The starting design was a 76-residue minibinder, modelled with two helices lying across strands, loops and a short helical stretch of the small subunit of a ring-hydroxylating dioxygenase from Burkholderiales.

Target sequence: MLKKIDDSESLLDTAALAPLQRFVERECRLLDEQRFEEWLALYLPEATYWAPATRDNPDPDSQVSLFWDDKETMQTRVQRLLHPEIHSQIPASVTVRLTSNFRAAVAPGGEKDAYQVECRFIMVEDRLGSPRQQFAGTFNYLLVQNGAAFRIRQKRVDLTNCDHAFHTLTQPF

Starting design: GYKEQQQENLSVLVENQQLEFSKQKKKGMSFKLIESMIAFWQQILQNPYLIEENRKILEDMIAEAKEIYAKKLAAQ

Structure prediction before any mutation:
């Protein structure tokens, strides 16, 4: 499963981190702008999207997840978001995601051009007639570089309140 | 309003859990995962905004998960 960056690993310097950070910021912007098909295209065919429902979850096969999606499942969710008459998303949600405290390393396991990227995030979601929802936590990515482009092989979302009876989004984090 | 948002959020959560349970059943579930899912679903059942339809779905999933657990234990 997606491993977190080890404090003993050599972190990428500022110059090497910058394009990875810009990519993560682009993913967040696509979601904030409700550009869900473009967002989904960032993910590789074999990609996974994981939001654990328990603290310190080592893998999705041992403890419950909020989301544990393959790309097929992500496609289904996107189709529901694009067809509001089938999915009750009227009025649409408005979101803002802020990310900070980025760090990155070459991914373990020897795969060329694969990088682990970690950042903190805070986001709000507003929908007319509903109270504001707030989320905070950590994003962990496994990104694969092909030329100047990056694609997502894995995204892990660790919410600060993942294990409480709670609110969730109708869209991806 | 607030009540309707909470009800909708819970419906989405329950739907996601149905999907996750279906996928995990096909892969094969560890004892630990089954226990974790049941505990999480039991916590959701305590939510006052859970509509009756979703309550029934969770109760049915919990019952099925317990049966899977018992069968897995017997086969050990």
């Amino acid at each position: 499963m997606l491993k977190k960056i080890d404090d003993s690993e050599s972190l990428l310097d500022t110059a090497a981190l910058a394009p990875l950070q810009r990519f993560v910021e682009r993913e967040c912007r696509l979601l904030d702008e409700q550009r869900f098909e473009e967002w989904l295209a960032l993910y590789l065919p074999e990609a996974t999207y994981w939001a654990p429902a328990t603290r310190d979850n080592p893998d999705p096969d041992s403890q419950v997840s909020l989301f544990w999606d393959d790309k097929e499942t992500m496609q289904t969710r996107v189709q529901r978001l694009l067809h509001p008459e089938i999915h009750s998303q009227i009025p649409a949600s408005v979101t803002v995601r802020l990310t900070s405290n980025f760090r990155a390393a070459v991914a373990p396991g020897g795969e060329k051009d694969a990088y682990q990227v970690e950042c903190r995030f805070i986001m709000v979601e507003d929908r007319l007639g509903s109270p504001r929802q707030q989320f905070a936590g950590t994003f962990n990515y496994l990104l694969v570089q092909n030329g100047a482009a990056f694609r997502i092989r894995q995204k892990r979302v660790d919410l600060t309140n993942c294990d409480h009876a709670f609110h969730t989004l109708t869209q991806p984090f | 309003g607030y009540k309707e948002q909470q009800q909708e959020n819970l419906s989405v959560l329950v739907e996601n859990q149905q999907l996750e349970f279906s996928k995990q059943k096909k892969k094969g579930m560890s004892f630990k995962l089954i226990e974790s899912m049941i505990a999480f679903w039991q916590q959701i059942l305590q939510n006052p905004y859970l509509i009756e339809e979703n309550r029934k779905i969770l109760e049915d999933m919990i019952a099925e998960a317990k049966e899977i657990y018992a069968k897995k234990l017997a086969a050990q």

All structures and mutational effects described here were computed, and none was measured experimentally.

The binder's first helix began beside target residues G129 to Q133, with binder Q6 reaching target H167. Further along, binder N16 lay against target F67 and hydrogen-bonded to R77, while binder E15, K23 and K27 formed salt bridges with target R80, D69 and D61, respectively. In the second helix, K32, L33, S36 and M37 covered the target loop from D61 to V64, and binder F40 sat among target A53, V64, L66 and F166. Each mutant was made from, and compared with, the best design so far, termed the reference. All mutations were in the binder.

The double mutant N9Q/K32Q left the modelled interaction about as strong as before. The longer amide at position 9 kept the hydrogen bond to target Q133 and also bonded to H167 and the backbone of T168. At position 32, glutamine stayed against target S62 but lost the lysine's contact with Q63. The two effects may have been small or may have cancelled, and the starting design remained the reference.

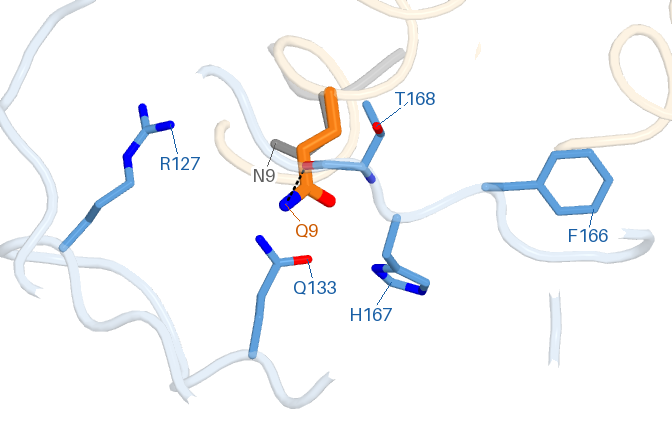
N9Q, with the old side chain in gray, the new one in orange, and target residues including Q133, H167 and T168 in blue. In every panel, a dashed line is a polar contact in that particular model; some don't hold up in repeat predictions, and the text doesn't count them.

K32L had no appreciable predicted effect. Lysine had rested against target S62 and Q63, whereas leucine only grazed S62. Neither the charge nor the packing of this lysine therefore seemed to contribute much.

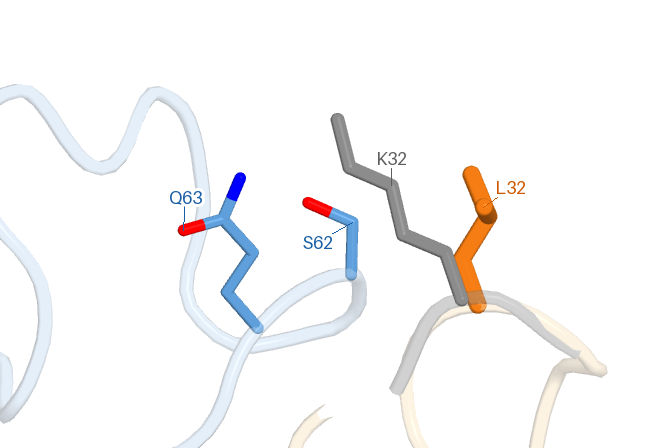
K32L beside target S62 and Q63.

With E8F, predicted binding was essentially unchanged. The glutamate had only skimmed target S88 and R127, while the aromatic ring settled against I90, R127 and T170. Nearby, binder Q5 gained a hydrogen bond to target S130, and binder Y2 came away from target P131. Covering more of this surface brought no net advantage.

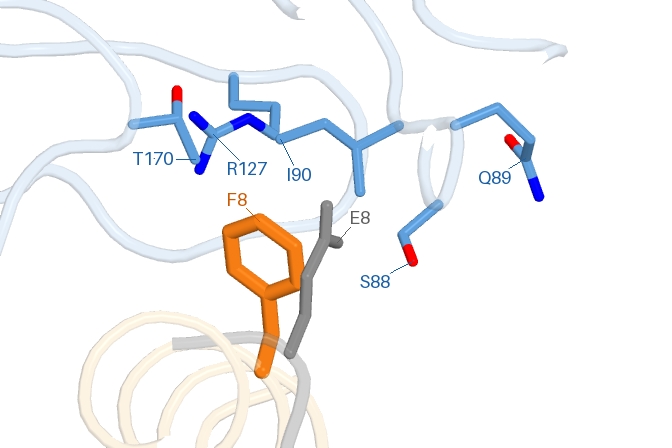
E8F among target S88, I90, R127 and T170.

The predicted effect of E15P was neutral. Proline gave up the salt bridge to target R80 and found no lasting contact of its own. Binder Y2 and Q5 lost their packing against target P131 and S130, while binder E8 bonded to S130 and binder N9 met target F166. Proline usually strains a helix, but the model accommodated it, and the salt bridge appeared dispensable.

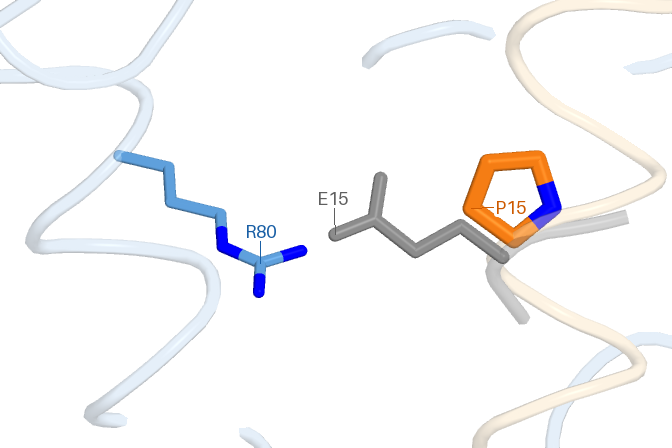
E15P opposite target R80.

Together, V12N and Q17L were predicted to diminish binding. Valine had been at the fringe of target T168 to T170, and asparagine fitted more closely against T170. Leucine at position 17 could not reproduce the glutamine's hydrogen bond to the backbone of target S65 and scarcely reached that residue. Binder N16 gained a bond to the backbone of target L66, and binder Y2 lost its contact with target P131. Depriving a backbone group of its polar partner was a plausible cause, although neither mutation was tested alone. The pair was discarded.

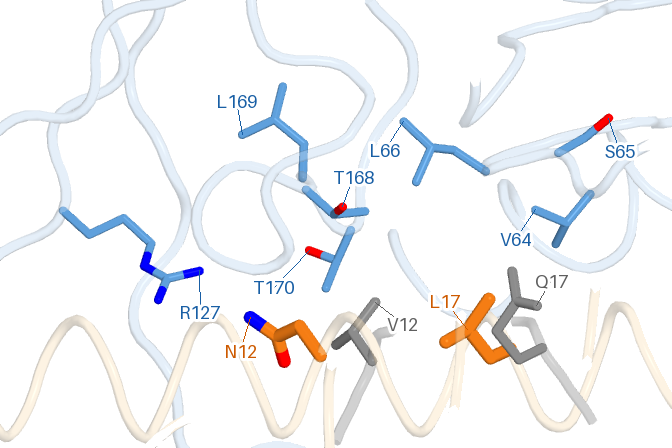
V12N and Q17L with target V64 to L66 and T168 to T170.

In the Q5I/L33T mutant, the modelled interaction became far weaker. No reliable bound arrangement emerged, so only the original contacts could guide interpretation. Binder Q5 had lain against target S130 and bonded to the backbone of P131. Binder L33 had covered target D61 to Q63, with a main-chain hydrogen bond to S62. Isoleucine lacks an amide, threonine offers less nonpolar surface than leucine, and both are β-branched, which can be unfavorable in a helix. Either mutation, or both, could have been responsible.

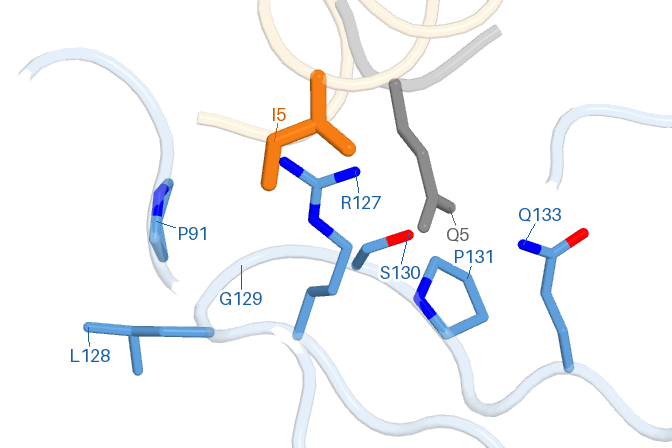
Q5I near target R127 to P131 and Q133.

L13Q made little difference to predicted binding. Leucine had made only glancing contact with target L66 and F166, and glutamine sat more firmly against L66. Elsewhere, binder Q24 formed hydrogen bonds to target D61 and the backbone of P60, while binder N16 lost its packing against target F67. The starting design continued as the reference.

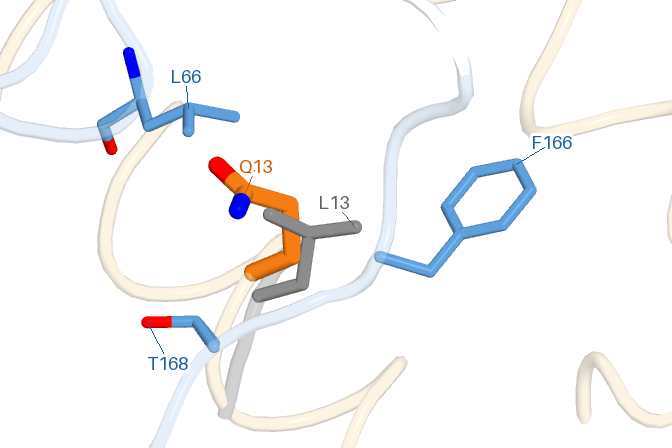
L13Q with target L66, F166 and T168.

Combining E8L with L13K had a negative predicted effect. Both original residues had been only marginally engaged. The new leucine lay against target I90 and R127, the lysine bonded to the backbone of target H164 and A165, and binder Q5 gained a bond to target S130. These added contacts did not explain the decline. As phenylalanine at position 8 and glutamine at position 13 had been tolerated, one possibility was the cost of placing a charge near the nonpolar target residues L66 and F166, but L13K was not examined separately.

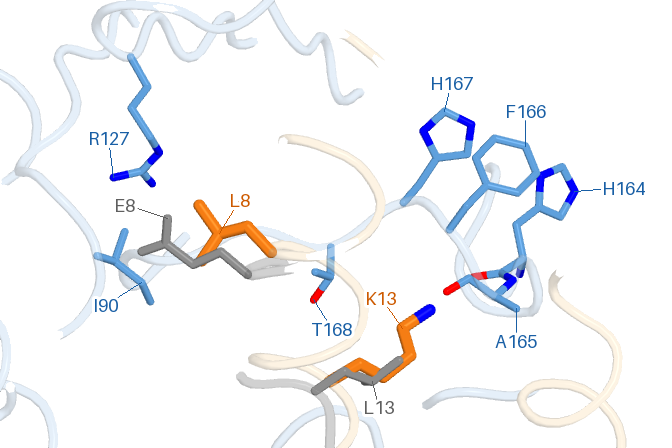
E8L and L13K with target I90, R127 and H164 to T168.

F40V was predicted to diminish binding sharply. Phenylalanine had spanned a hydrophobic patch formed by target A53, V64, L66 and F166, and with valine the binder could no longer be placed with confidence. The much shorter side chain presumably left that patch unfilled. Because this was a single mutation, it pointed directly to F40 as an anchor of the modelled complex.

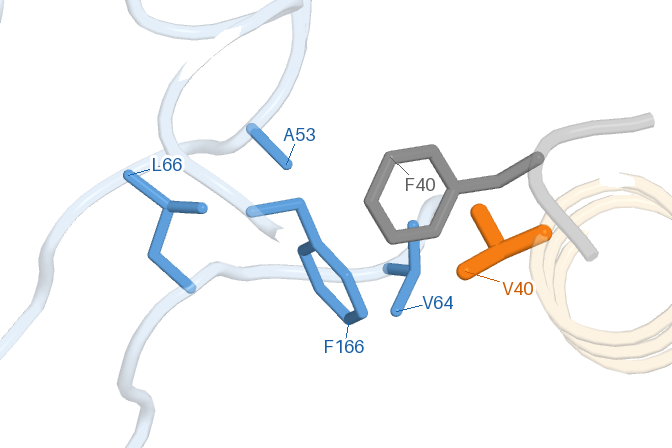
F40V with target A53, V64, L66 and F166.

For E15Y, the modelled interaction was neither clearly stronger nor weaker. Tyrosine lay against target R80 in place of the salt bridge. As with proline, the result suggested that position 15 did not need a negative charge.

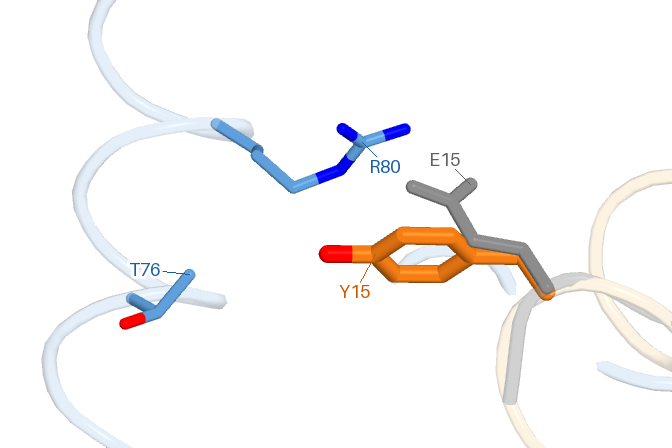
E15Y next to target T76 and R80.

Q43T was neutral in its predicted effect. The shorter threonine lost the hydrogen bond to the backbone of target D163 and made no persistent contact instead. That bond seemed to add little, as is common where water can serve as an alternative partner. The reference was still the starting design.

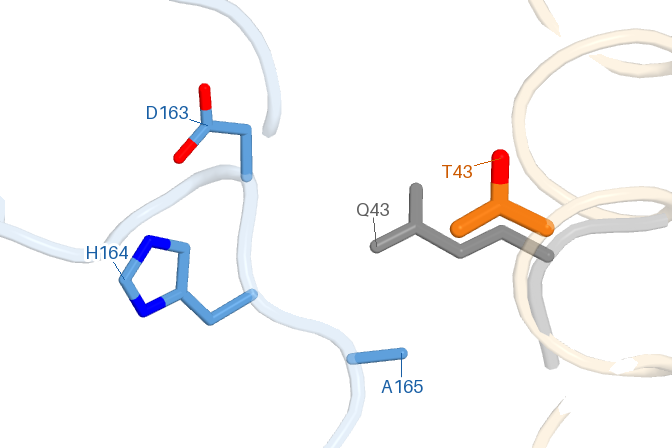
Q43T alongside target D163, H164 and A165.

E20N was predicted to boost binding. Glutamate had leaned on target W68, whereas the shorter, neutral asparagine hydrogen-bonded to the backbone of S65. Binder N16 also gained a bond to the backbone of target L66, and binder Q24 bonded to target D61 and the backbone of P60, although binder Q5 lost its packing against target S130. Removing a negative charge near a segment bearing target D61 and D69 may have helped the helix settle. The new bonds from N16 and Q24 were unlikely to be the whole explanation, since each had appeared earlier without a net benefit. The E20N mutant became the reference.

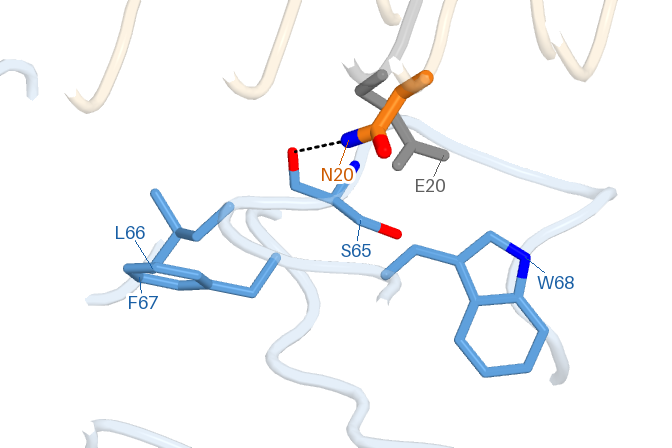
E20N beside target S65, L66, F67 and W68.

Adding N9Q and Q24M to this reference left predicted binding about level. Binder N9 now contacted target T168 and bonded to its backbone; glutamine preserved these contacts and added a bond to Q133. Methionine at position 24 exchanged the hydrogen bonds to target P60 and D61 for packing against W68. Extra bonding at position 9 had again come without an overall gain, and neither mutation was kept.

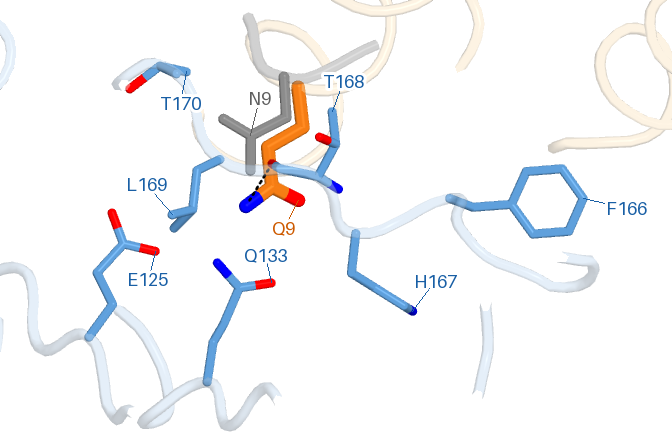
N9Q with target Q133 and F166 to T170.

The Q24M/N47D mutant was predicted to bind about as well as the reference. Methionine again lost the glutamine's hydrogen bonds, this time remaining against target D61. Position 47, in a binder loop, had no stable contact with the target as either asparagine or aspartate. The reference continued to carry E20N alone.

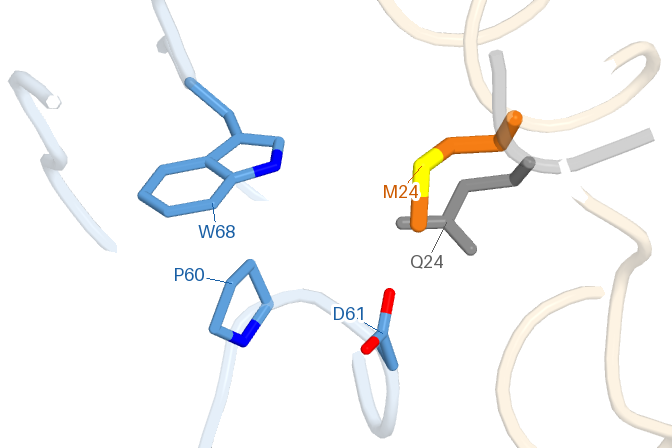
Q24M near target P60, D61 and W68.

N16E produced no clear shift in the strength of the modelled interaction. Glutamate stayed against target F67 but lost the asparagine's hydrogen bonds to R77 and the L66 backbone, and it brought a negative charge close to target D69. Binder Q17 picked up a bond to the L66 backbone, which may have compensated in part, while binder N20 lost its bond to target S65. The contacts looked less favorable than the outcome, and the mutation was not retained.

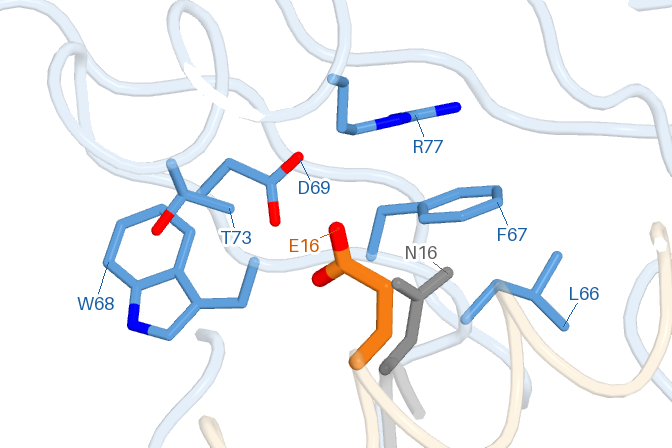
N16E among target L66, F67, D69 and R77.

With Q24H and N47D, the modelled interaction became stronger. Histidine kept the glutamine's hydrogen bond to the backbone of target P60, gave up the contacts with D61, and rested its ring against W68. Residue 47, previously free of the target, now just brushed F166 and H167. Binder L13 and F40 gained packing against target F166 relative to the reference, as did binder K23 against target W68. Meanwhile, binder V12 lost contact with target T170, and binder N20 lost its bond to target S65. This mutant differed from Q24M/N47D only at position 24, which implicated the histidine, perhaps because it could hydrogen-bond and pack against the tryptophan at once. Any supporting role of N47D remained unresolved, and both mutations were carried forward.

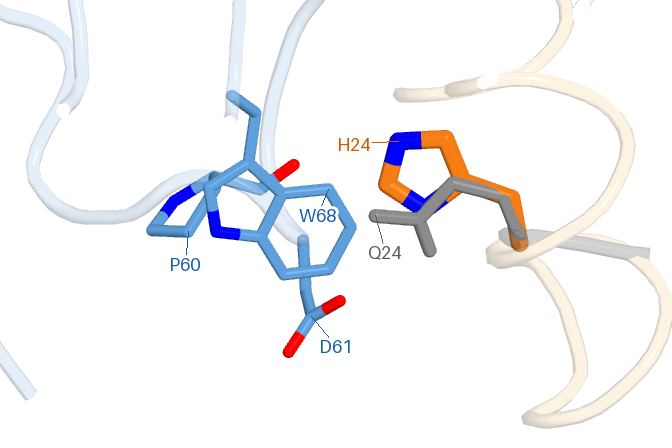
Q24H near target P60, D61 and W68.

The best design overall carried E20N, Q24H and N47D. Its interface was modelled with confidence, and its predicted binding was far stronger than that of the starting design.

Final design: GYKEQQQENLSVLVENQQLNFSKHKKKGMSFKLIESMIAFWQQILQDPYLIEENRKILEDMIAEAKEIYAKKLAAQ

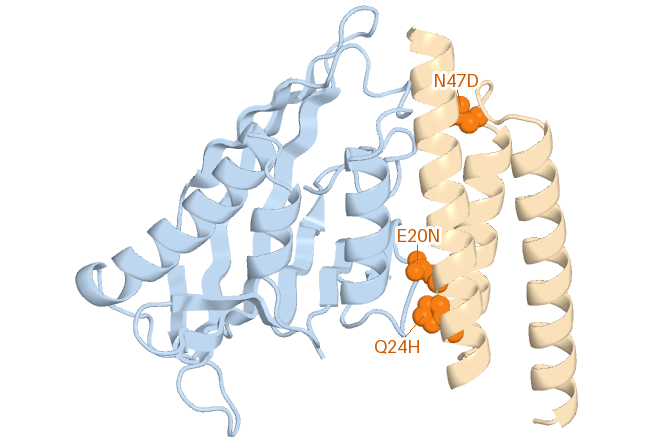
The final complex, with the target in pale blue, the binder in pale orange, and the side chains changed by E20N, Q24H and N47D as orange spheres.

Taken together, the predictions favored a large hydrophobic side chain, here phenylalanine, at binder position 40 to fill the patch formed by target A53, V64, L66 and F166. In the final model, binder L10, L13, Q43 and I44 also gathered around F166. Along target P60 to W68, the preferred residues were a short neutral amide at binder position 20 and histidine, a ring capable of hydrogen bonding, at position 24. Evidence from paired mutations also supported, less firmly, keeping glutamine at positions 5 and 17 and leucine at position 33. Positions 15, 32 and 43 tolerated the substitutions tried, and added contacts at positions 8 and 9 brought no evident gain. The changes to avoid, according to the predictions, were shrinking F40, retaining glutamate at position 20, and introducing the pairs Q5I/L33T, V12N/Q17L or E8L/L13K.